Designing a minibinder against a RelE/ParE family toxin

An exposed leucine, with an aspartate one helical turn before it and a glutamate one turn after, marks the middle of the site studied here. The target is a bacterial RelE/ParE family toxin from a type II toxin-antitoxin system, and the binder has 81 residues. Every structure and every effect on binding comes from computational prediction, not measurement.

Target sequence: MRRGVVSKSPQAQLDILDAALFIAEGDPLASDRFVDALTTTFDRLATFPLIGRARPELAPGLRSFPHRTYVIFYRPTPRGVHIVRVLHGARDLPPLLEDL

Starting binder: PPPPEEELEAFLPDFDEFLDFLDDEDLPPREFIRENREELKEYMKKGIEELGDVGLVYAIKRLPEFLAKMEERLKKRKKKS

Predicted structure:
């Protein structure tokens, strides 16, 4: 299986940073492991872009995939995936996704 | 293996200046992150702008080291009092 390309929106980069800072409050080593695990999940999505749930009610072409207590929002691309947002599962999603 | 040290050193001196500039020296690491989350994000965003995804991952992986420095600063102040 060939590895796909992972790209991230600027907002997704900030989302990942937010999650890492929140986790680091409790355990800085858990934050490090979270980023490693998240990167592995992104690579998996880039290899299998359609394994996430289609979310057309939120935005055209958008899919979601759970990662621990977070949800990865992404779009398949010809070469892999584009990560749109990485949001905590309890967040109020519609306002956070307006610019999609 | 880490990125070239010259790029890291440009990023690192800004972090030390950031810590010295903040008035929250007495806060435990958890409260410090909470009270300064937006400032921390802005500081780390500079690494993303200069190094892209490499900068994002590097900044996050340095968090345990940064927080350990803050814990040491806090312990030293408690010993003085």
């Amino acid at each position: 299986m060939r590895r796909g390309v992972v790209s991230k929106s600027p907002q997704a980069q900030l989302d990942i940073l937010d999650a890492a800072l929140f986790i680091a409050e409790g355990d800085p080593l858990a934050s490090d492991r979270f980023v490693d695990a998240l990167t592995t999940t992104f690579d998996r999505l880039a290899t299998f872009p359609l394994i996430g749930r289609a979310r057309p009610e939120l935005a055209p072409g958008l899919r979601s995939f759970p990662h621990r207590t977070y949800v990865i929002f992404y779009r398949p691309t010809p070469r892999g995936v584009h990560i749109v947002r990485v949001l905590h599962g309890a967040r109020d999603l519609p306002p956070l996704l307006e610019d999609l | 293996p880490p990125p070239p040290e010259e790029e890291l050193e440009a990023f690192l001196p800004d972090f030390d200046e950031f810590l010295d500039f903040l008035d929250d020296e007495d806060l435990p690491p958890r409260e410090f992150i909470r009270e300064n989350r937006e400032e921390l994000k802005e500081y780390m965003k500079k690494g993303i702008e200069e190094l892209g995804d490499v900068g994002l991952v590097y900044a996050i992986k340095r968090l345990p080291e940064f927080l350990a420095k803050m814990e040491e600063r806090l312990k030293k102040r408690k010993k003085k009092s």

The binder's third helix lies along target L14, L17, D18, L21 and E25, while its fourth runs from target K8 and Q13 toward P28, D32 and D36. Each design edits the binder and is compared with the baseline, the best design so far.

Design 1. The edits are K to F at position 41 and L to R at position 63. Binder K41 packs against target L17 and L21 and pairs with D18, while binder L63 touches L21. Predicted binding against the baseline: much weaker. No reliable arrangement of the complex emerges. Losing a salt bridge and placing a charge beside a leucine could each be responsible.

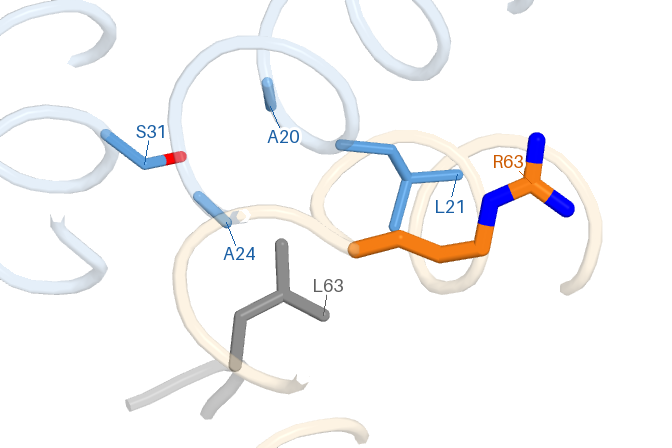
L to R at position 63, overlaid on the earlier pose near target A20, L21 and A24, with the old side chain gray, the new one orange and target residues blue. Dashes in these pictures mark polar contacts in a single prediction; only those that persist from model to model count as bonds in the text.

Design 2. The edits are R to Q at position 30 and R to K at position 37. Binder R30 rests on target E25; R37 pairs with E25, touches F22 and hydrogen-bonds to the D18 backbone. Against the baseline, this design likely ties on binding and is not kept. Q30 still meets E25, and K37 retains only the salt bridge, suggesting that charge matters more here than the other contacts of R37.

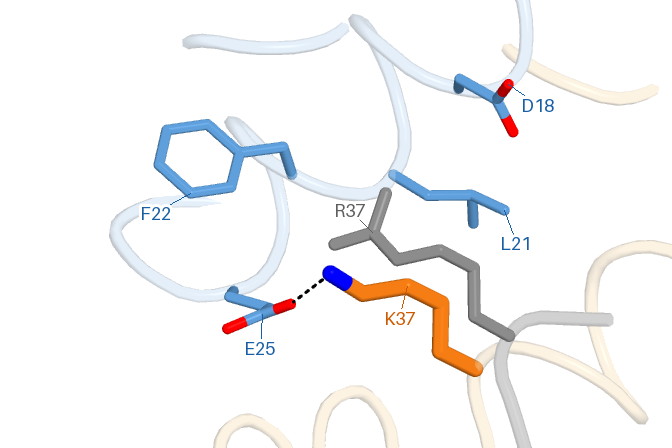
R to K at position 37, with target D18, F22 and E25.

Design 3. The edits are R to A at position 30, which rests on target E25, and P to A at position 64, which contacts target P28 and L29. In silico, affinity improves, and this becomes the baseline. Both alanines only graze the target. Binder P29 now meets target P28, although binder K61 loses its salt bridge to D32. The contacts do not explain the gain, but replacing a proline within the fourth helix may steady it.

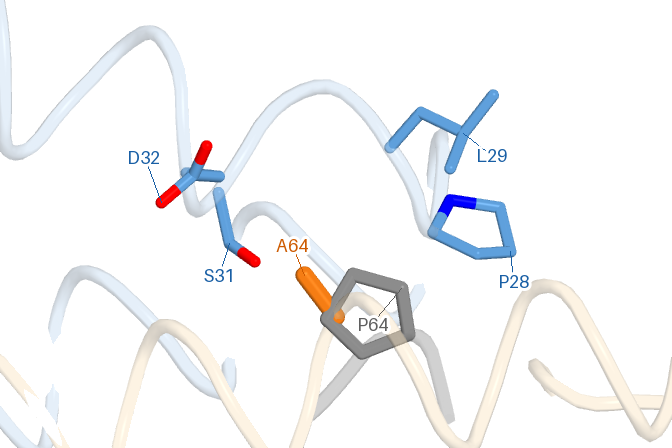
P to A at position 64, with target P28, L29 and D32.

Design 4. The edits are R to V at position 37 and D to N at position 53. Binder R37 engages target D18, F22 and E25, while D53 pairs with target K8 and hydrogen-bonds to Q13. Together, the edits sharply decrease predicted affinity. The binder finds no dependable placement, plausibly because neither neutral replacement can preserve a salt bridge.

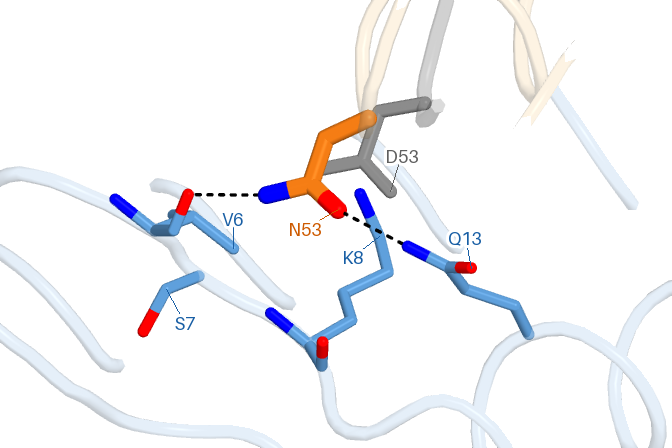
D to N at position 53, with target K8 and Q13.

Design 5. The edits are R to A at position 37, the partner of target E25, and L to I at position 56, which lies against target Q13, I16 and L17. Owing to this pair, the modelled complex weakens greatly. Its geometry is left uncertain. Alanine offers neither charge nor reach, and isoleucine branches nearer the backbone than leucine, so either may spoil the fit.

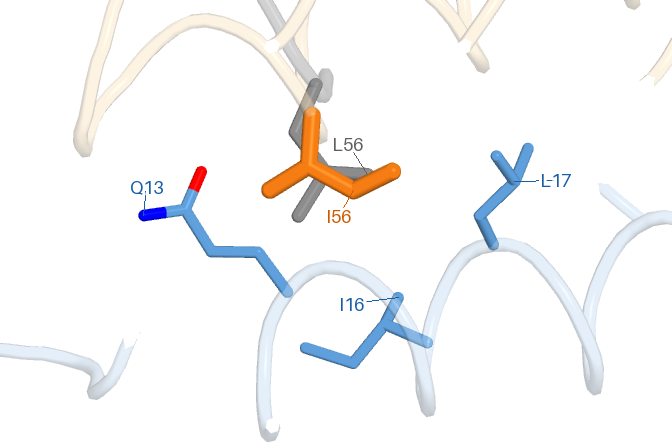
L to I at position 56, with target Q13, I16 and L17.

Design 6. The edits are L to I at position 56, beside target Q13, I16 and L17, and K to R at position 61, which only brushes target D32. The predicted binding call is a loss. R61 forms salt bridges with target D32 and D36, but I56 gives up Q13, and binder P29 leaves target P28. Poorer packing may outweigh the new charge pairs. The loss is milder than in design 5, which also carries I56 but lacks R37.

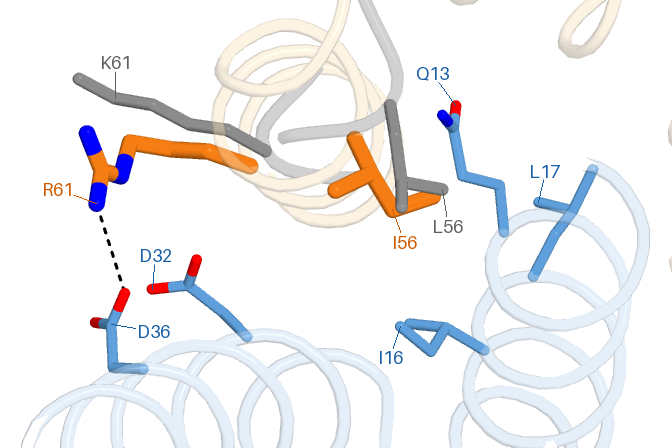
L to I at position 56 and K to R at position 61, with target Q13, I16, L17, D32 and D36.

Design 7. The edits are I to F at position 60 and L to F at position 67. Binder I60 sits against target A20, S31 and V35, and L67 against P28. Computed binding relative to the baseline: far weaker. F67 keeps P28, while F60 leaves S31 and V35 to lie on L17, A20 and L21. The ring may be too large for the space isoleucine occupies.

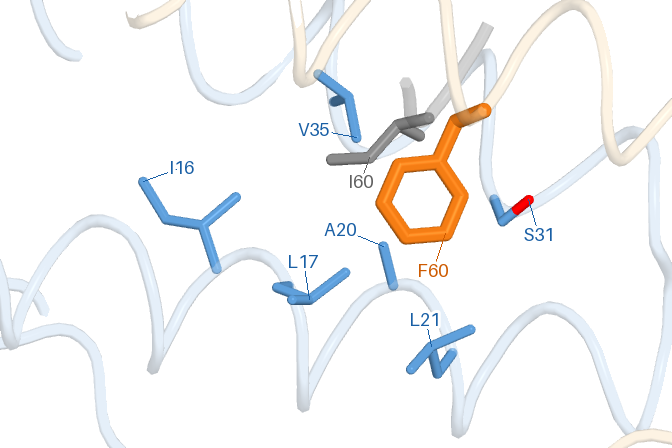
I to F at position 60, with target L17, A20, L21 and V35.

Design 8. The edits are R to F at position 37, which engages target D18, F22 and E25, and L to E at position 67, which covers target P28. Against the baseline, this design likely loses heavily on binding. No credible complex is predicted. Phenylalanine cannot pair with a glutamate, and a carboxylate is a poor partner for a proline ring, so both edits appear mismatched.

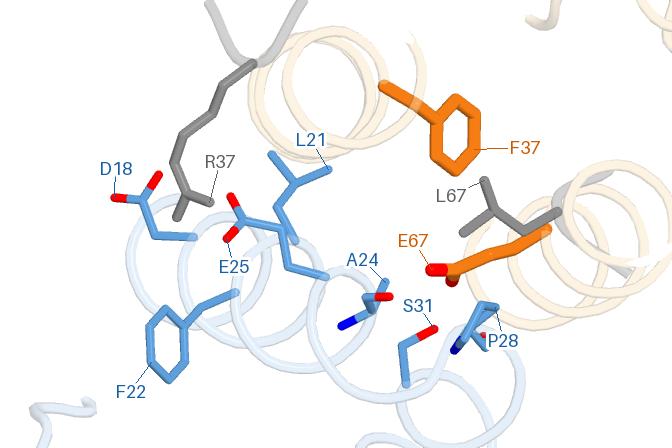
R to F at position 37 and L to E at position 67, overlaid on the earlier pose near target D18, F22, E25 and P28.

Design 9. The edits are L to Q at position 56 and I to L at position 60. Binder L56 contacts target Q13, I16 and L17, and I60 contacts A20, S31 and V35. In silico, affinity declines. Q56 gains a hydrogen bond to the Q13 backbone but loses L17, and L60 keeps only V35. The new polar contact probably cannot repay the lost nonpolar packing.

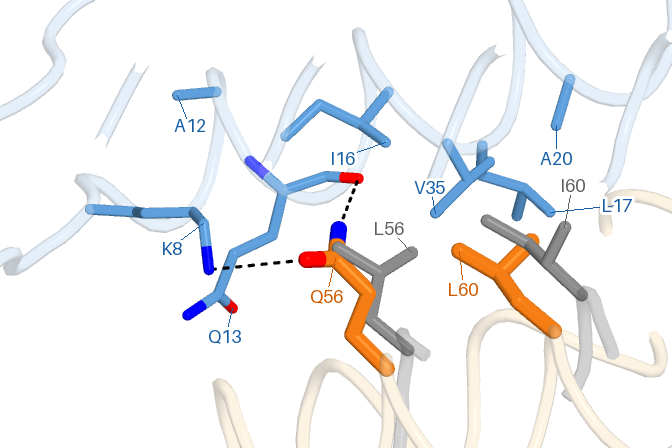
L to Q at position 56 and I to L at position 60, with target Q13, I16, L17, A20 and V35.

Design 10. The edits are A to K at position 30 and L to R at position 40, residues that lightly touch target E25 and L21, respectively. These edits greatly decrease the binder's expected affinity. The docking becomes unreliable. Since position 30 accommodates arginine in the starting binder, a charge near L21 is the likelier culprit, though the edits are not separated.

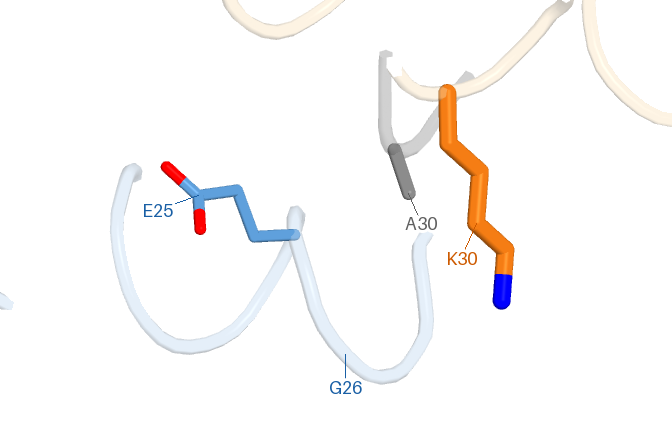
A to K at position 30, overlaid on the earlier pose near target E25 and G26.

Design 11. The edits are R to D at position 37, between target D18 and E25, and K to N at position 61, at the edge of target D32. With these edits, the predicted complex weakens severely. No trustworthy binding mode remains. Aspartate would face two like charges, and asparagine removes a positive charge near another acidic patch, so electrostatics is a plausible cause.

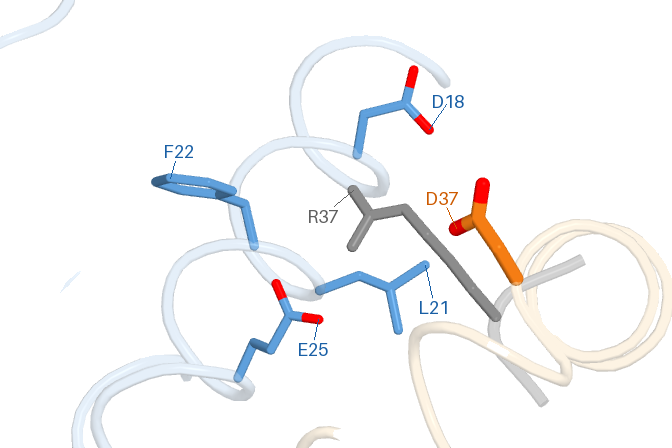
R to D at position 37, with target D18, L21 and E25.

Design 12. The edits are L to I at position 56, against target Q13, I16 and L17, and I to M at position 60, against A20, S31 and V35. The computed binding call is a large loss. The binder cannot be placed with confidence. Both replacements are hydrophobic, which suggests that this surface also discriminates by shape.

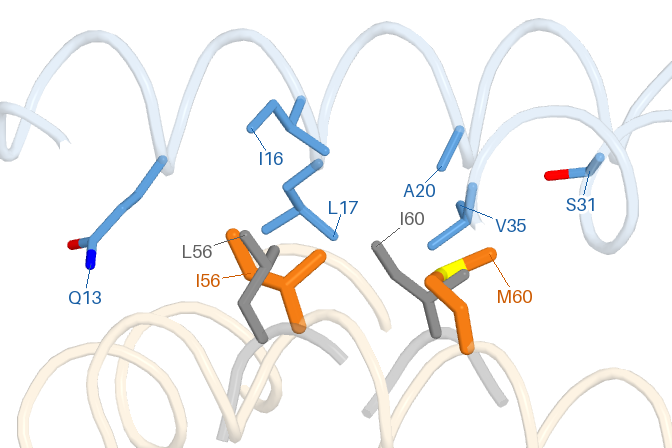
L to I at position 56 and I to M at position 60, with target I16, L17, A20 and V35.

Design 13. The edits are K to R at position 61 and A to V at position 68, which skim target D32 and L29, respectively. Predicted binding against the baseline: stronger, so both edits carry forward. R61 bridges D32 and D36, and V68 packs against L29. Arginine's broad charged group and valine's added nonpolar surface may both help. R61 makes the same salt bridges in design 6, so the difference points to I56 hurting there, V68 helping here, or both.

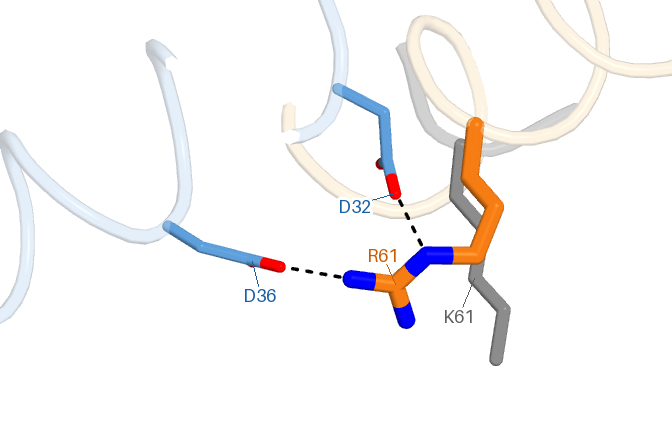
K to R at position 61, with target D32 and D36.

Design 14. The edits are P to E at position 3, in a loop, and K to R at position 69, in the fourth helix. Neither residue has a lasting contact with the target. This design likely ties on binding, and the baseline stands. The new side chains also stay clear of the target, which probably explains the lack of effect.

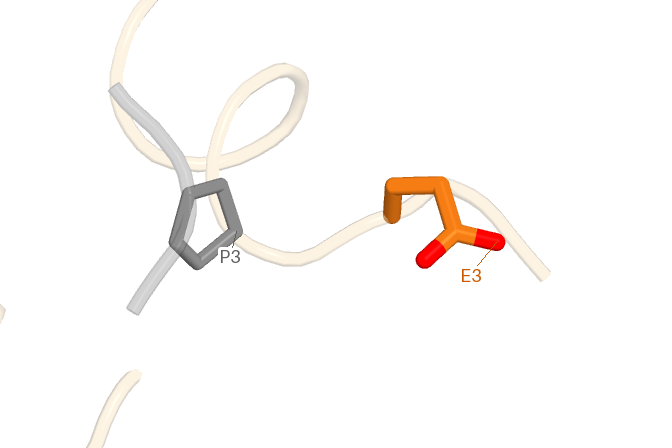
P to E at position 3, with the old binder overlaid on the new pose and no target residue near enough to draw.

Design 15. The edits are R to A at position 37, which holds target E25 and the D18 backbone, and V to P at position 57, which grazes target V35. In silico, affinity falls far below the baseline. A37 makes no persistent contact. P57 packs on V35, but binder D53 loses target K8 and binder I48 loses Q13. Proline may distort the fourth helix, compounding the loss of the arginine.

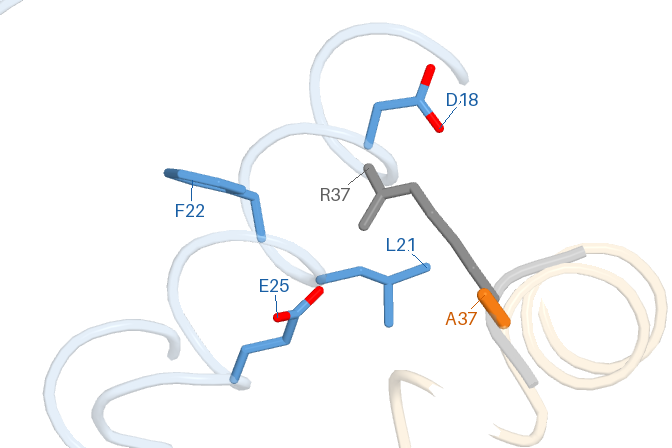
R to A at position 37, with target D18, L21 and E25.

Design 16. The edits are A to K at position 30, now resting on target E25, and D to Q at position 53, which engages target K8 and Q13. The pair markedly decreases modelled affinity. No convincing complex results. As in design 4, neutralizing position 53 removes the charged partner of K8, although K30, also present in design 10, may contribute.

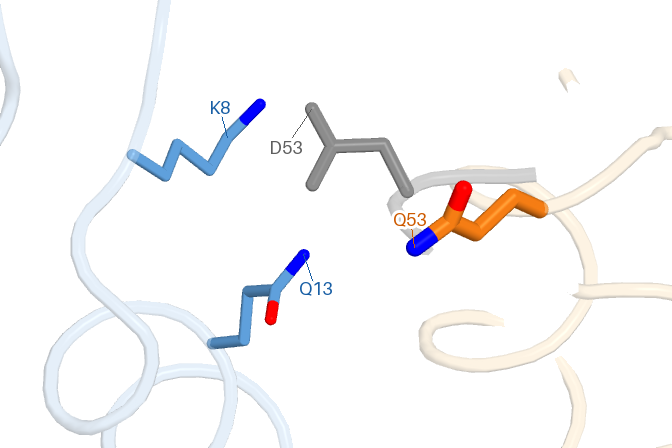
D to Q at position 53, overlaid on the earlier pose near target K8 and Q13.

Design 17. The edits are K to M at position 45, which touches target L14, and I to V at position 60, which contacts target A20 and V35. Owing to these edits, the predicted complex strengthens, giving a new baseline. M45 covers both L14 and L17, binder K41 gains L17, and V60 retains A20 and V35, although binder I48 and D53 lose their contacts with Q13. Methionine plausibly suits the leucine patch better than lysine, while valine preserves isoleucine's branching.

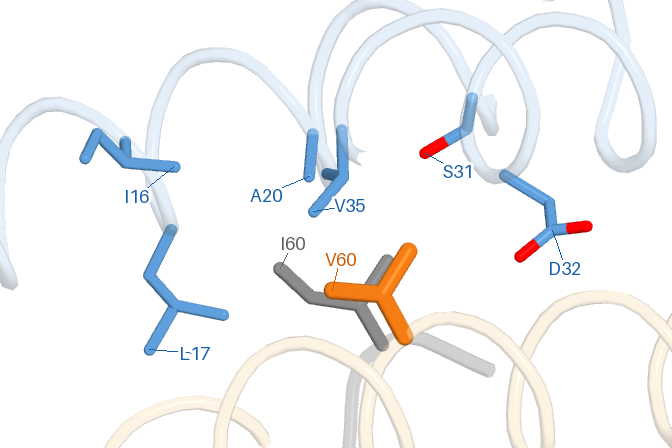
I to V at position 60, with target A20, S31 and V35.

Design 18. The edits are I to L at position 33, against target L21, A24 and E25, and I to V at position 48, in slight contact with target Q13 and L17. The predicted binding call is a substantial loss. The binder shifts: V48 meets Q13, L33 loses L21, and binder P29 parts from target P28. These modest changes of shape may unseat the third helix.

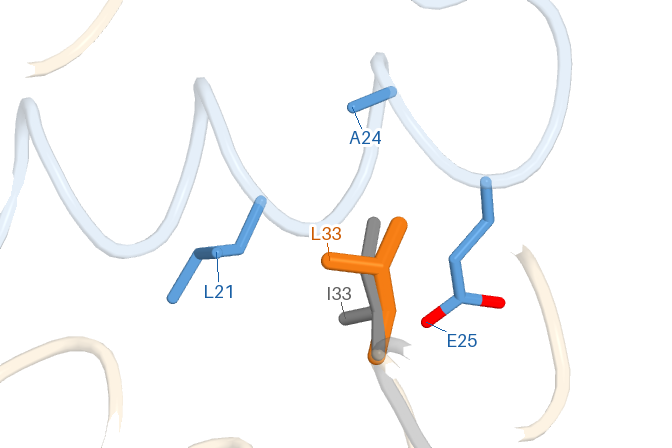
I to L at position 33, with target L21, A24 and E25.

Design 19. The edits are P to I at position 29, which packs against target P28, and R to Y at position 61, which pairs with target D32 and D36. Expected binding against the baseline: much weaker. The binder's placement is unresolved. Tyrosine cannot replace the salt bridges, and losing the proline may alter the start of the third helix.

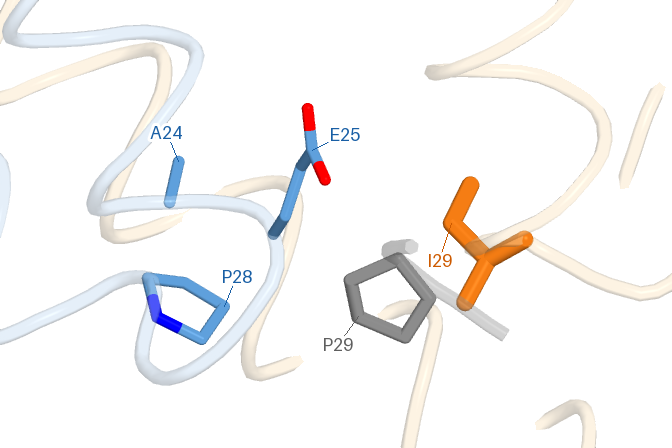
P to I at position 29, overlaid on the earlier pose near target E25 and P28.

The best binder overall is design 17, which carries A30, M45, V60, R61, A64 and V68. Its interface is modelled with confidence, and it is predicted to bind far better than the starting binder.

Final binder: PPPPEEELEAFLPDFDEFLDFLDDEDLPPAEFIRENREELKEYMMKGIEELGDVGLVYAVRRLAEFLVKMEERLKKRKKKS

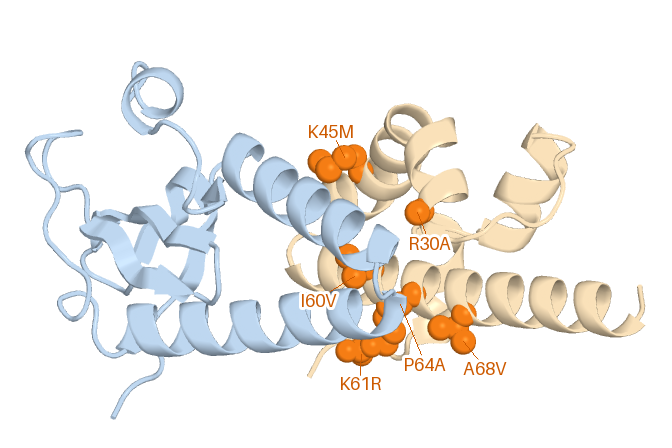
The final complex, with the target pale blue, the binder pale orange and side chains that differ from the start shown as orange spheres.

The predictions favor a nonpolar core bordered by complementary charges, although paired edits leave individual contributions uncertain. Binder position 37 needs a long, positive side chain facing target E25: arginine serves, lysine appears tolerated, and every design with a neutral or acidic replacement fares much worse. Binder R34 also pairs with target E25, K41 with D18, D53 with K8, and R61 with D32 and D36.

Among these charges, the predictions favor binder I33 against target L21, M44 and M45 over L17, L56 against I16, and a compact residue branched near the backbone, valine or isoleucine, at position 60 against A20 and V35. Binder P29, A64 and L67 surround target P28, V68 covers L29, and alanine suffices at position 30. They disfavor removing the charge pairs, adding charges beside target L21 or P28, putting large side chains at binder position 60, placing proline within the fourth helix, and treating leucine and isoleucine as interchangeable.